Side-chain substitutions in a minibinder against a glutamine amidotransferase domain

The target is a type 1 glutamine amidotransferase domain-containing protein from Tetragenococcus koreensis.

Target sequence: YLVFVDYYSTGELTCFLFSETKKDASDFSPTSYIIEPVNADDYCGIYYTGGHGVMWDFPNNSALEKISLQIYQNNGYVMSVCHGIAGLLFIKDENGQYFVKDKKITGFTTTEEYLSGKSSVVPFFNEKIAEKHGAQFVKKRAFKSFAVQDGLIITGQNPFSARSVAQKFLENV

Starting binder sequence: GRRSRRRSIRARIIQLIMEFSDFMQAYGDSPYVREAVRMLLSGDLEGLERFVERRLRNETNPIVRAFLRDFLPQVRRLRRLR

The predicted pose of the binder on its target:
Amino acid sequence: YLVFVDYYSTGELTCFLFSETKKDASDFSPTSYIIEPVNADDYCGIYYTGGHGVMWDFPNNSALEKISLQIYQNNGYVMSVCHGIAGLLFIKDENGQYFVKDKKITGFTTTEEYLSGKSSVVPFFNEKIAEKHGAQFVKKRAFKSFAVQDGLIITGQNPFSARSVAQKFLENV
Amino acid sequence: GRRSRRRSIRARIIQLIMEFSDFMQAYGDSPYVREAVRMLLSGDLEGLERFVERRLRNETNPIVRAFLRDFLPQVRRLRRLR
Repeated sequence: YLVFVDYYSTGELTCFLFSETKKDASDFSPTSYIIEPVNADDYCGIYYTGGHGVMWDFPNNSALEKISLQIYQNNGYVMSVCHGIAGLLFIKDENGQYFVKDKKITGFTTTEEYLSGKSSVVPFFNEKIAEKHGAQFVKKRAFKSFAVQDGLIITGQNPFSARSVAQKFLENV
Repeated sequence: GRRSRRRSIRARIIQLIMEFSDFMQAYGDSPYVREAVRMLLSGDLEGLERFVERRLRNETNPIVRAFLRDFLPQVRRLRRLR
């Protein structure tokens, strides 16, 4: 799910949760159309939540890519936690370069996938894709709370890191 | 000041939404998350407290129970600050 944060532009807290349909042969979900009506100019942040299911829904999603780049270009925050990093890993900017190139980021680690028993079912390992796409992937011990900020990008390693991501965001706004 | 307190309450609400959404999504409970976030955004902290208490009576997953038991005092504290 996605959380759009409109904390500053209107003076009101606005937060939306959007469910993305998996790429597999599930029946269509109206939630994939909800993303397109979202006006990126109304939000100061986007937060990609975790869960293994997002690893099929977030990558190569042109609507999510467009909204995230627009928020970022407007000095908004692009944030993720856990598997939500998959939403950032495949974004390409207008020059065709990976958004995460040369960024310090974290997300659900290869070790955490093995310890959760999901290593044989996930479509990729976040850590390996991040490095392949030119990011500096940083991590702590499995399931330790850990978040890292690189400018407008704030990422948390695992579900126990969500508070730390939120705190880093709120310190800057 | 009063403005600083309002910003602290709003910041706490944002933190609770992000923390709750991510944790409960990791355990695959989207309808529960949507309803809880709706209560947070509308300021229905009394309804949210009851909603979490009701979930705790029926939840069997010990990881989810531990999270909700930690979450509930944060909702109660926010009610008292309001």

All structures and binding effects here are computed, and only experiments could confirm them.

1. The first design combines I14D and S30V. Binder Ile14, in helix 1, packs against target Tyr7, Leu13 and Leu170, while Ser30, in helix 2, hydrogen-bonds to target Tyr1. The pair is predicted to bind far more weakly than the start, which remains the running best. No reliable placement of the binder emerges. Putting a charge among nonpolar neighbours is a plausible cause, though Val30 also lacks serine's hydroxyl.

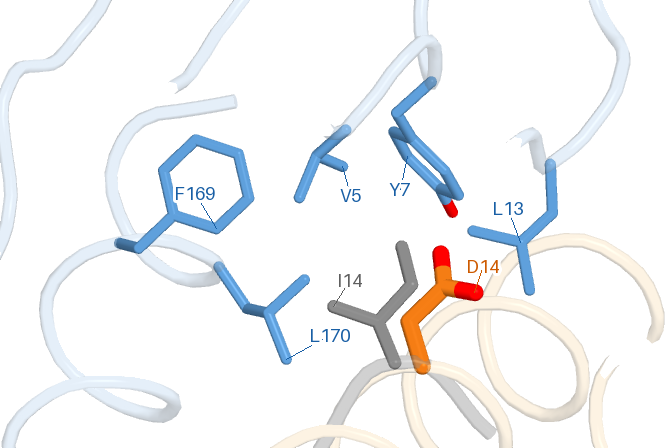
I14D, overlaid on the earlier pose near target Tyr7, Leu13 and Leu170, with the old side chain gray, the new one orange and target residues blue. Throughout, dashed lines are the polar contacts of just the one model drawn; the description keeps to bonds found in a majority of the models.

2. Next come A26Y and V64I. Binder Ala26, in helix 1, touches target Pro159; Val64, in helix 4, has no lasting contact. The predicted gain is large, and both substitutions enter the running best. Tyr26 reaches target Cys82, His83 and Phe108 as well as Pro159, while Ile64 stays off the interface. The binder shifts, and its Asp22 loses a hydrogen bond to the target Gly50 backbone. The ring probably fills space that alanine leaves empty, although its effect is not isolated.

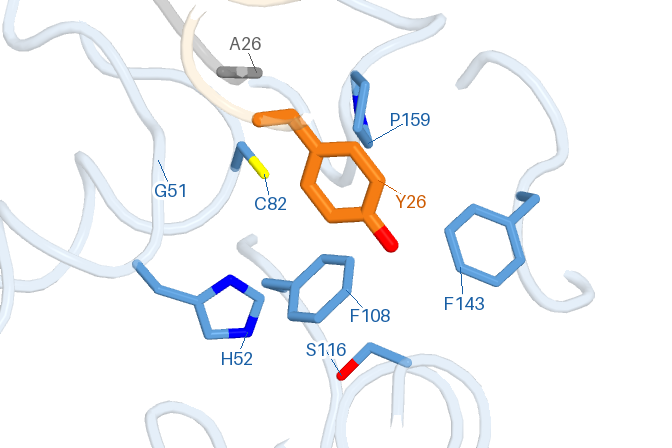
A26Y near target Cys82, Phe108 and Pro159.

3. D22L is paired with D70G. Binder Asp22, in helix 1, lies against target Val81 and Ala162, and Asp70, in helix 4, forms a salt bridge with target Arg163. This design is predicted to bind worse. Leu22 adds contacts with target Gly50, Cys82 and Pro159, but Gly70 gives up the bridge. That loss, or glycine's tendency to loosen a helix, may outweigh the extra packing.

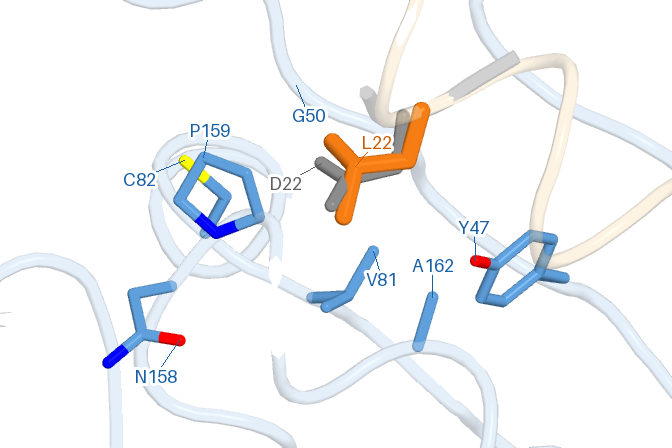
D22L near target Gly50, Val81 and Ala162.

4. A11L and F23Y enlarge helix 1 residues that touch target Leu170 and Phe160, respectively. The predicted effect is negative. Leu11 still meets Leu170, Tyr23 adds target Pro159, and binder Arg7 and Asp22 gain hydrogen bonds to the target backbone. These contacts do not explain the loss.

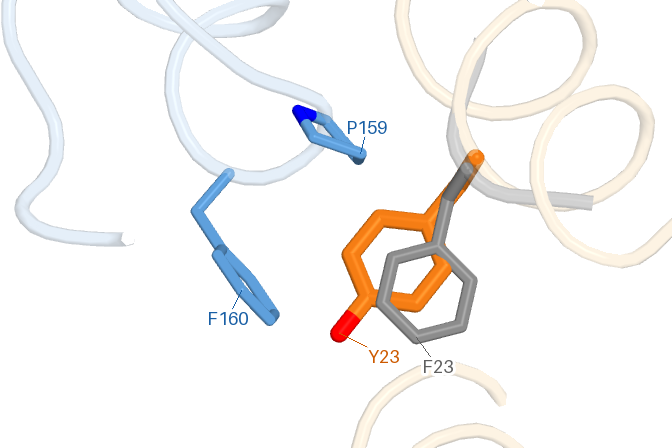
F23Y beside target Pro159 and Phe160.

5. This design carries I14K and Q15M. In the running best, binder Ile14 packs against target Phe18 and Leu170, and Gln15 against target Ala166. A large loss is predicted. Lys14 keeps Phe18 and forms a salt bridge with target Glu20 but leaves Leu170, while Met15 spreads to target Gln167 and Leu170. Both charged replacements at 14 thus accompany large losses, suggesting that the site prefers a hydrophobic residue.

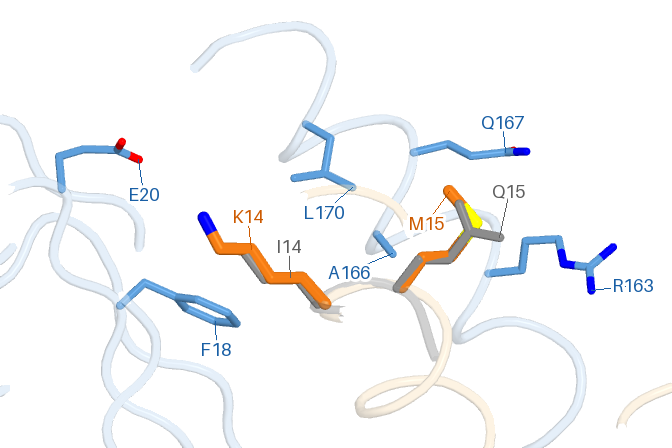
I14K and Q15M near target Phe18, Glu20, Ala166 and Leu170.

6. I17K and D22E alter helix 1, where Ile17 contacts target Leu2 and Phe16, and Asp22 contacts target Val81 and Ala162. The binder is predicted to bind more weakly. Lys17 moves to target Phe4 and pairs with Asp6, and Glu22 hydrogen-bonds to target Thr49 and the Gly50 backbone. However, the pose changes and binder Met18 loses target Phe18, Val165 and its hydrogen bond to Tyr47. The new polar bonds seem a poor exchange for that fit.

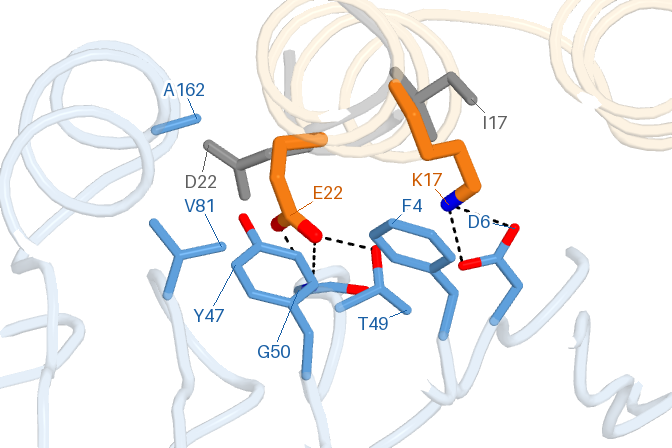
I17K and D22E near target Phe4, Asp6, Thr49 and Gly50.

7. F23V shrinks the binder residue resting on target Phe160, and E46A changes a helix 3 residue with no regular target contact. Together they are predicted to be harmless but no improvement, so the running best stands. Val23 touches both Phe160 and Pro159 of the target, and Ala46 remains uninvolved. An aromatic ring therefore appears dispensable at 23.

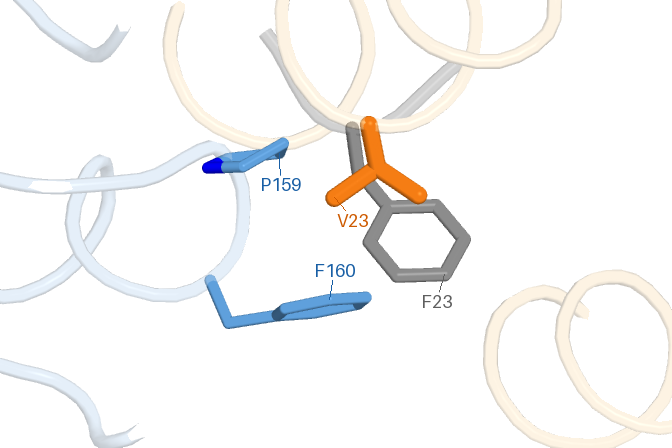
F23V beside target Pro159 and Phe160.

8. V33I and L41A lie in helix 2. Binder Val33 grazes target Leu13, and Leu41 packs against target Leu2 and Phe4. The design is predicted to bind much worse. Ile33 holds no contact, Ala41 touches only target Phe28, and binder Gln25 loses its hydrogen bond to the target Leu13 backbone. Alanine is probably too short to cover leucine's hydrophobic patch.

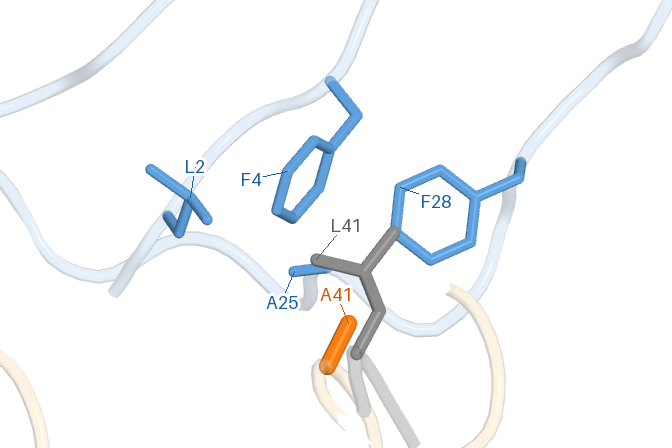
L41A near target Leu2, Phe4 and Phe28.

9. I17Q and F23D put polar groups where the binder meets target Leu2 and Phe16, and target Phe160, respectively. The predicted effect is strongly negative. Gln17 touches target Cys15 instead, and Asp23 disengages. The binder moves, drawing its Ile14 and Met18 off target Phe18. Either substitution could be responsible, since both remove nonpolar surface facing aromatic rings.

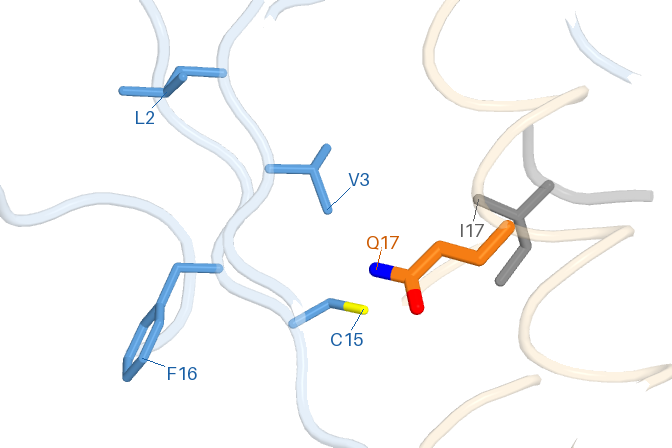
I17Q near target Leu2, Cys15 and Phe16.

10. F23L is combined with Y27W, also in helix 1. Binder Phe23 contacts target Phe160, whereas Tyr27 has no consistent partner on the target. The result is a predicted loss. Leu23 retains Phe160 and Trp27 finds no partner, so the contacts offer no explanation. Since valine is tolerated at 23, the cause may be leucine's shape or the bulkier Trp27.

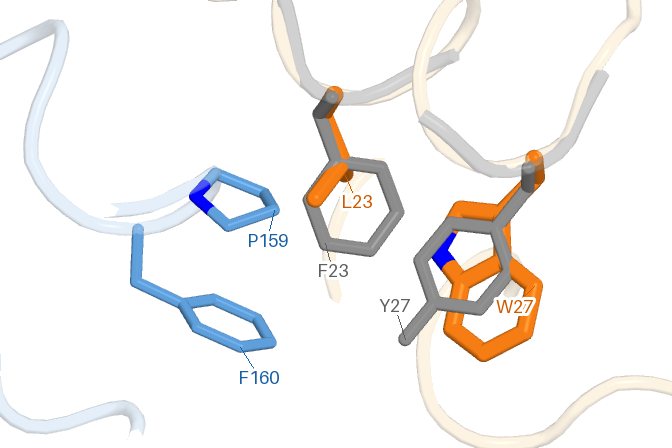
F23L and Y27W with target Pro159 and Phe160.

11. The substitutions here are Y26R and I63M. Binder Tyr26 sits against target Cys82, His83, Phe108 and Pro159, and Ile63, in helix 4, brushes target Phe160. Binding is predicted to be far weaker. Arg26 keeps only Pro159 and Met63 loses touch; binder Phe23 also leaves Phe160, and the Asp70 salt bridge breaks. A flexible, charged chain seems unable to replace the ring at 26, consistent with design 2.

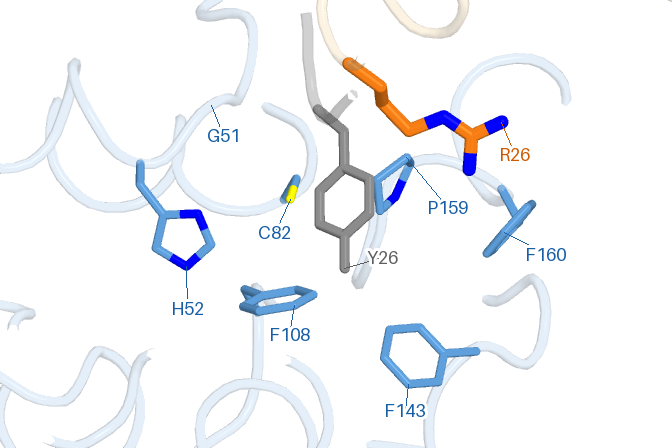
Y26R near target Cys82, Phe108 and Pro159.

12. A11L returns alongside V37F. Binder Ala11 touches target Leu170, and Val37, in helix 2, nestles against target Phe4, Leu13 and Phe16. The pair is predicted to be very harmful. Leu11 keeps its contact, but Phe37 abandons all of valine's partners and only skims target Asp6. The ring is probably too large for the space, though Leu11, present in design 4 too, may share the cost.

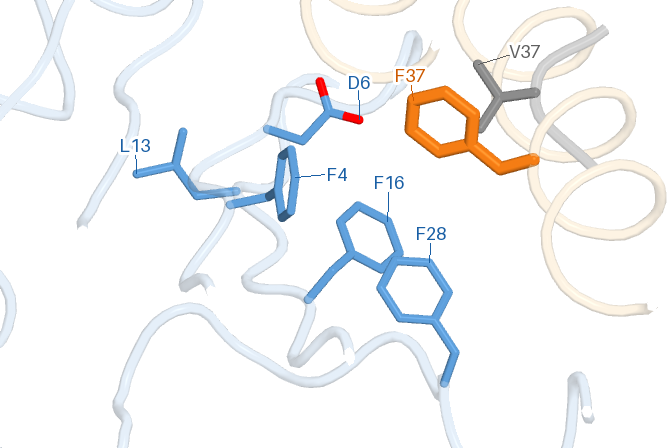
V37F near target Phe4, Asp6, Leu13 and Phe16.

13. Q15W and E19I change neighbouring turns of helix 1. Binder Gln15 touches target Ala166, and Glu19 forms a salt bridge with target Arg163. Predicted binding is essentially unchanged, and neither substitution is kept. Trp15 lies across target Arg163, Ala166, Gln167 and Leu170, while Ile19 touches Arg163 without a charge pair. Broader packing may offset the missing bridge.

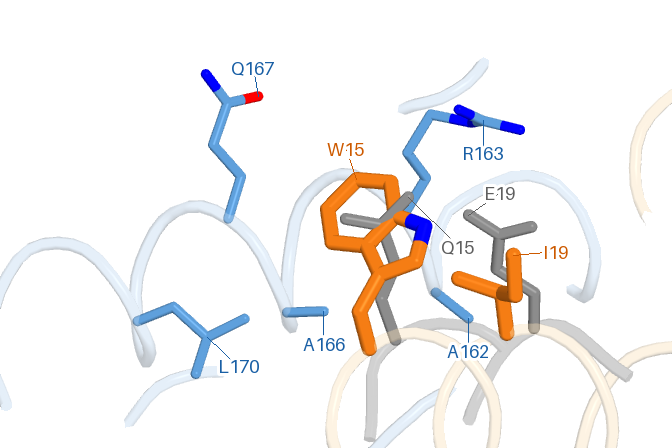
Q15W and E19I near target Arg163, Ala166, Gln167 and Leu170.

14. S21F accompanies L41I. Binder Ser21, in helix 1, contacts target Phe16, and Leu41 contacts target Leu2 and Phe4. This design is predicted to bind much more weakly. Phe21 meets target Thr49 instead, Ile41 loses contact, and hydrogen bonds from binder Met18 and Gln25 disappear. Crowding at 21 is one possible cause; another is that isoleucine, like alanine, lacks leucine's reach at 41.

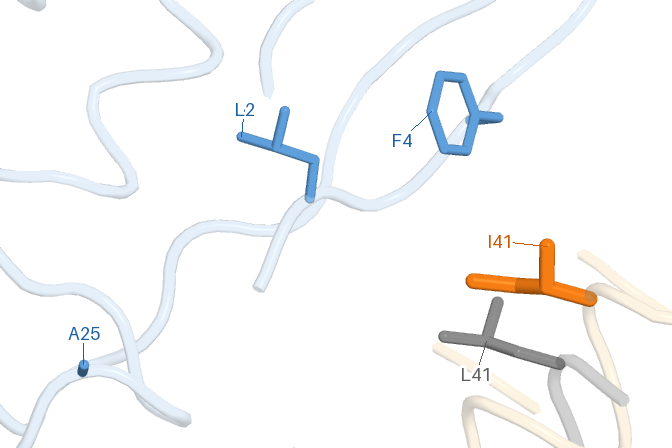
L41I near target Leu2 and Phe4.

15. R34W and Q74W introduce tryptophans into helices 2 and 4. Binder Arg34 hydrogen-bonds to the target Gly11 backbone and packs against Leu13; Gln74 lightly touches target Arg163. The predicted effect is negative. Trp34 moves to target Asp6 and Tyr8, Trp74 remains marginal, and binder Asp70 loses its salt bridge. The added bulk apparently fails to repay the lost polar interactions.

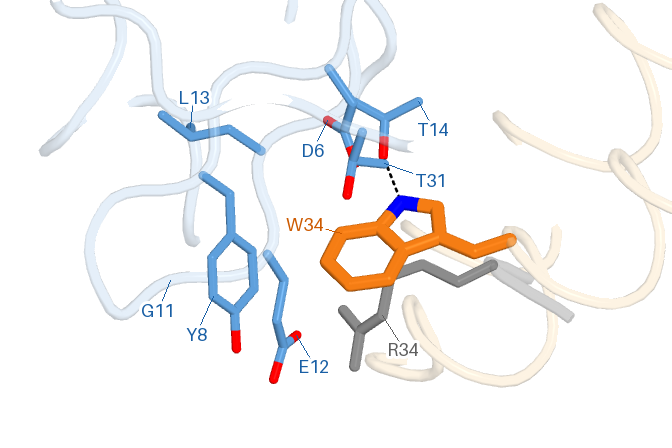
R34W near target Asp6, Tyr8, Gly11 and Leu13.

16. Q25G is made with S30F. Binder Gln25, in helix 1, packs against target Leu13 and hydrogen-bonds to its backbone, while Ser30 hydrogen-bonds to target Glu12. The design is predicted to bind more tightly and becomes the running best with both substitutions. Gly25 sits lightly by target Gly50 and Gly51, Phe30 packs against target Glu12 and Thr14, and binder Phe23 gains target Pro159. Removing one side chain and adding a ring may improve the fit enough to outweigh the lost hydrogen bonds, but their shares cannot be separated.

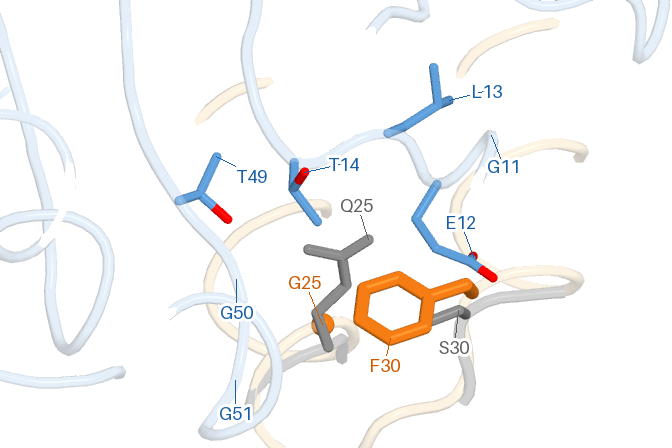
Q25G and S30F near target Glu12, Leu13, Thr14, Gly50 and Gly51.

17. E19Q neutralizes a binder partner of target Arg163, and G43E changes a loop glycine without a stable target contact. A large predicted loss follows. Gln19 touches Arg163 without the salt bridge, and Glu43 makes no contact. The pose shifts, separating binder Ile17 and Ser21 from target Phe16, and Met18 from target Phe18. Because design 13 tolerates losing this bridge, the explanation may be the absence of Trp15's compensation or strain in a loop that needs glycine.

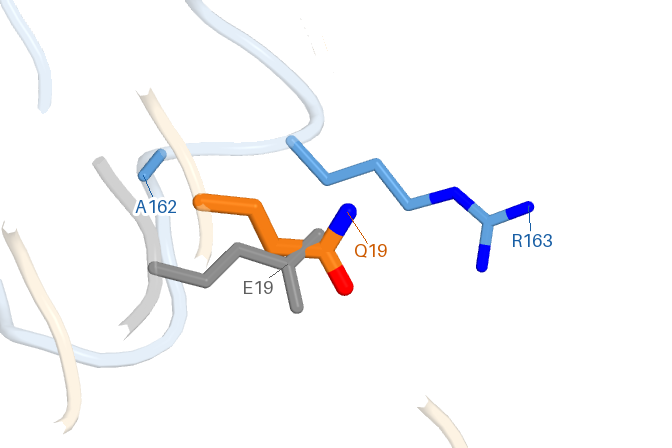
E19Q beside target Ala162 and Arg163.

18. Q15E and M18F fall in helix 1. Binder Gln15 touches target Ala166; Met18 packs against target Phe18, Tyr47, Val165 and Ala166, with a backbone hydrogen bond to Tyr47. The pair is predicted to bind far worse. Glu15 moves to target Leu170, and the new phenylalanine trades target Phe18 for Val5 and Met79. The binder shifts, and its Phe23, Phe30 and Ile63 each lose contact with part of the target. A rigid ring may fit less well than flexible methionine, though the new charge could also contribute.

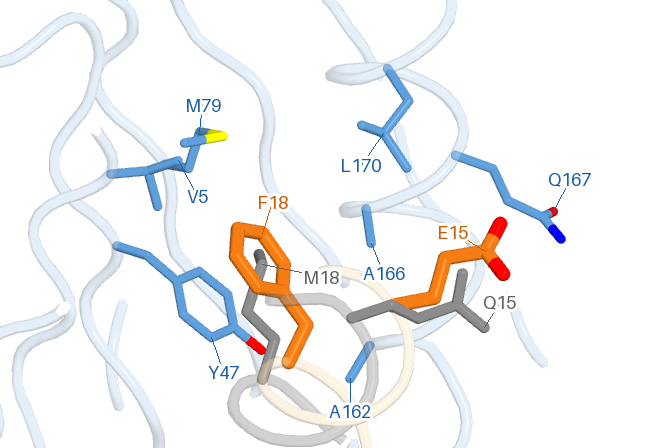
Q15E and M18F near target Tyr47, Met79, Ala166 and Leu170.

The best design overall is design 16, which carries Q25G, A26Y, S30F and V64I and is predicted to bind far better than the start, with a confidently modelled interface.

Final binder sequence: GRRSRRRSIRARIIQLIMEFSDFMGYYGDFPYVREAVRMLLSGDLEGLERFVERRLRNETNPIIRAFLRDFLPQVRRLRRLR

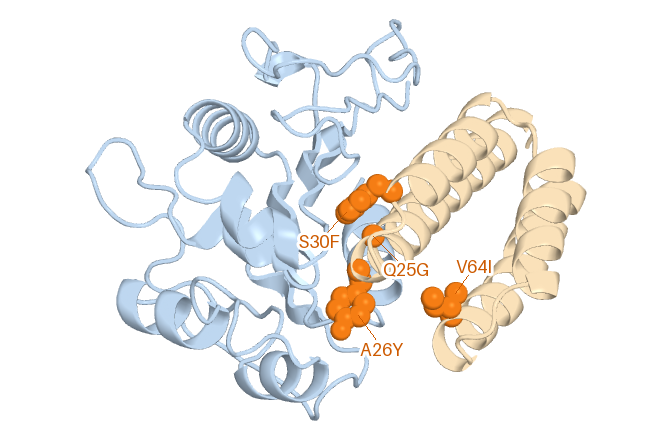
The final complex, with the target pale blue, the binder pale orange and side chains that differ from the start as orange spheres.

The predictions favor a largely hydrophobic interface carried by binder helices 1 and 2, although paired substitutions leave each position's role an inference. Helix 1 does best with Ile14 against target Phe18 and Leu170, Ile17 against Phe16, flexible Met18 by Tyr47 and Val165, and aromatic Tyr26 among Cys82, His83, Phe108 and Pro159. Binder position 23 accepts phenylalanine or valine against target Phe160, and glycine at 25 works together with phenylalanine at 30. Helix 2 favors compact Val37 by target Leu13 and the reach of Leu41 toward Leu2 and Phe4. Binder Asp22 is worth retaining, as are Glu19 and Asp70 opposite target Arg163, though the Glu19 bridge appears replaceable when Trp15 is present.

The predictions argue against charged or polar residues at binder positions 14 and 17, aspartate at 23, arginine at 26, large rings at 18, 21, 34 and 37, and shorter reach at 41. They favor filling open space while preserving the existing fit, since new hydrogen bonds and salt bridges repeatedly fail to make up for disturbed packing.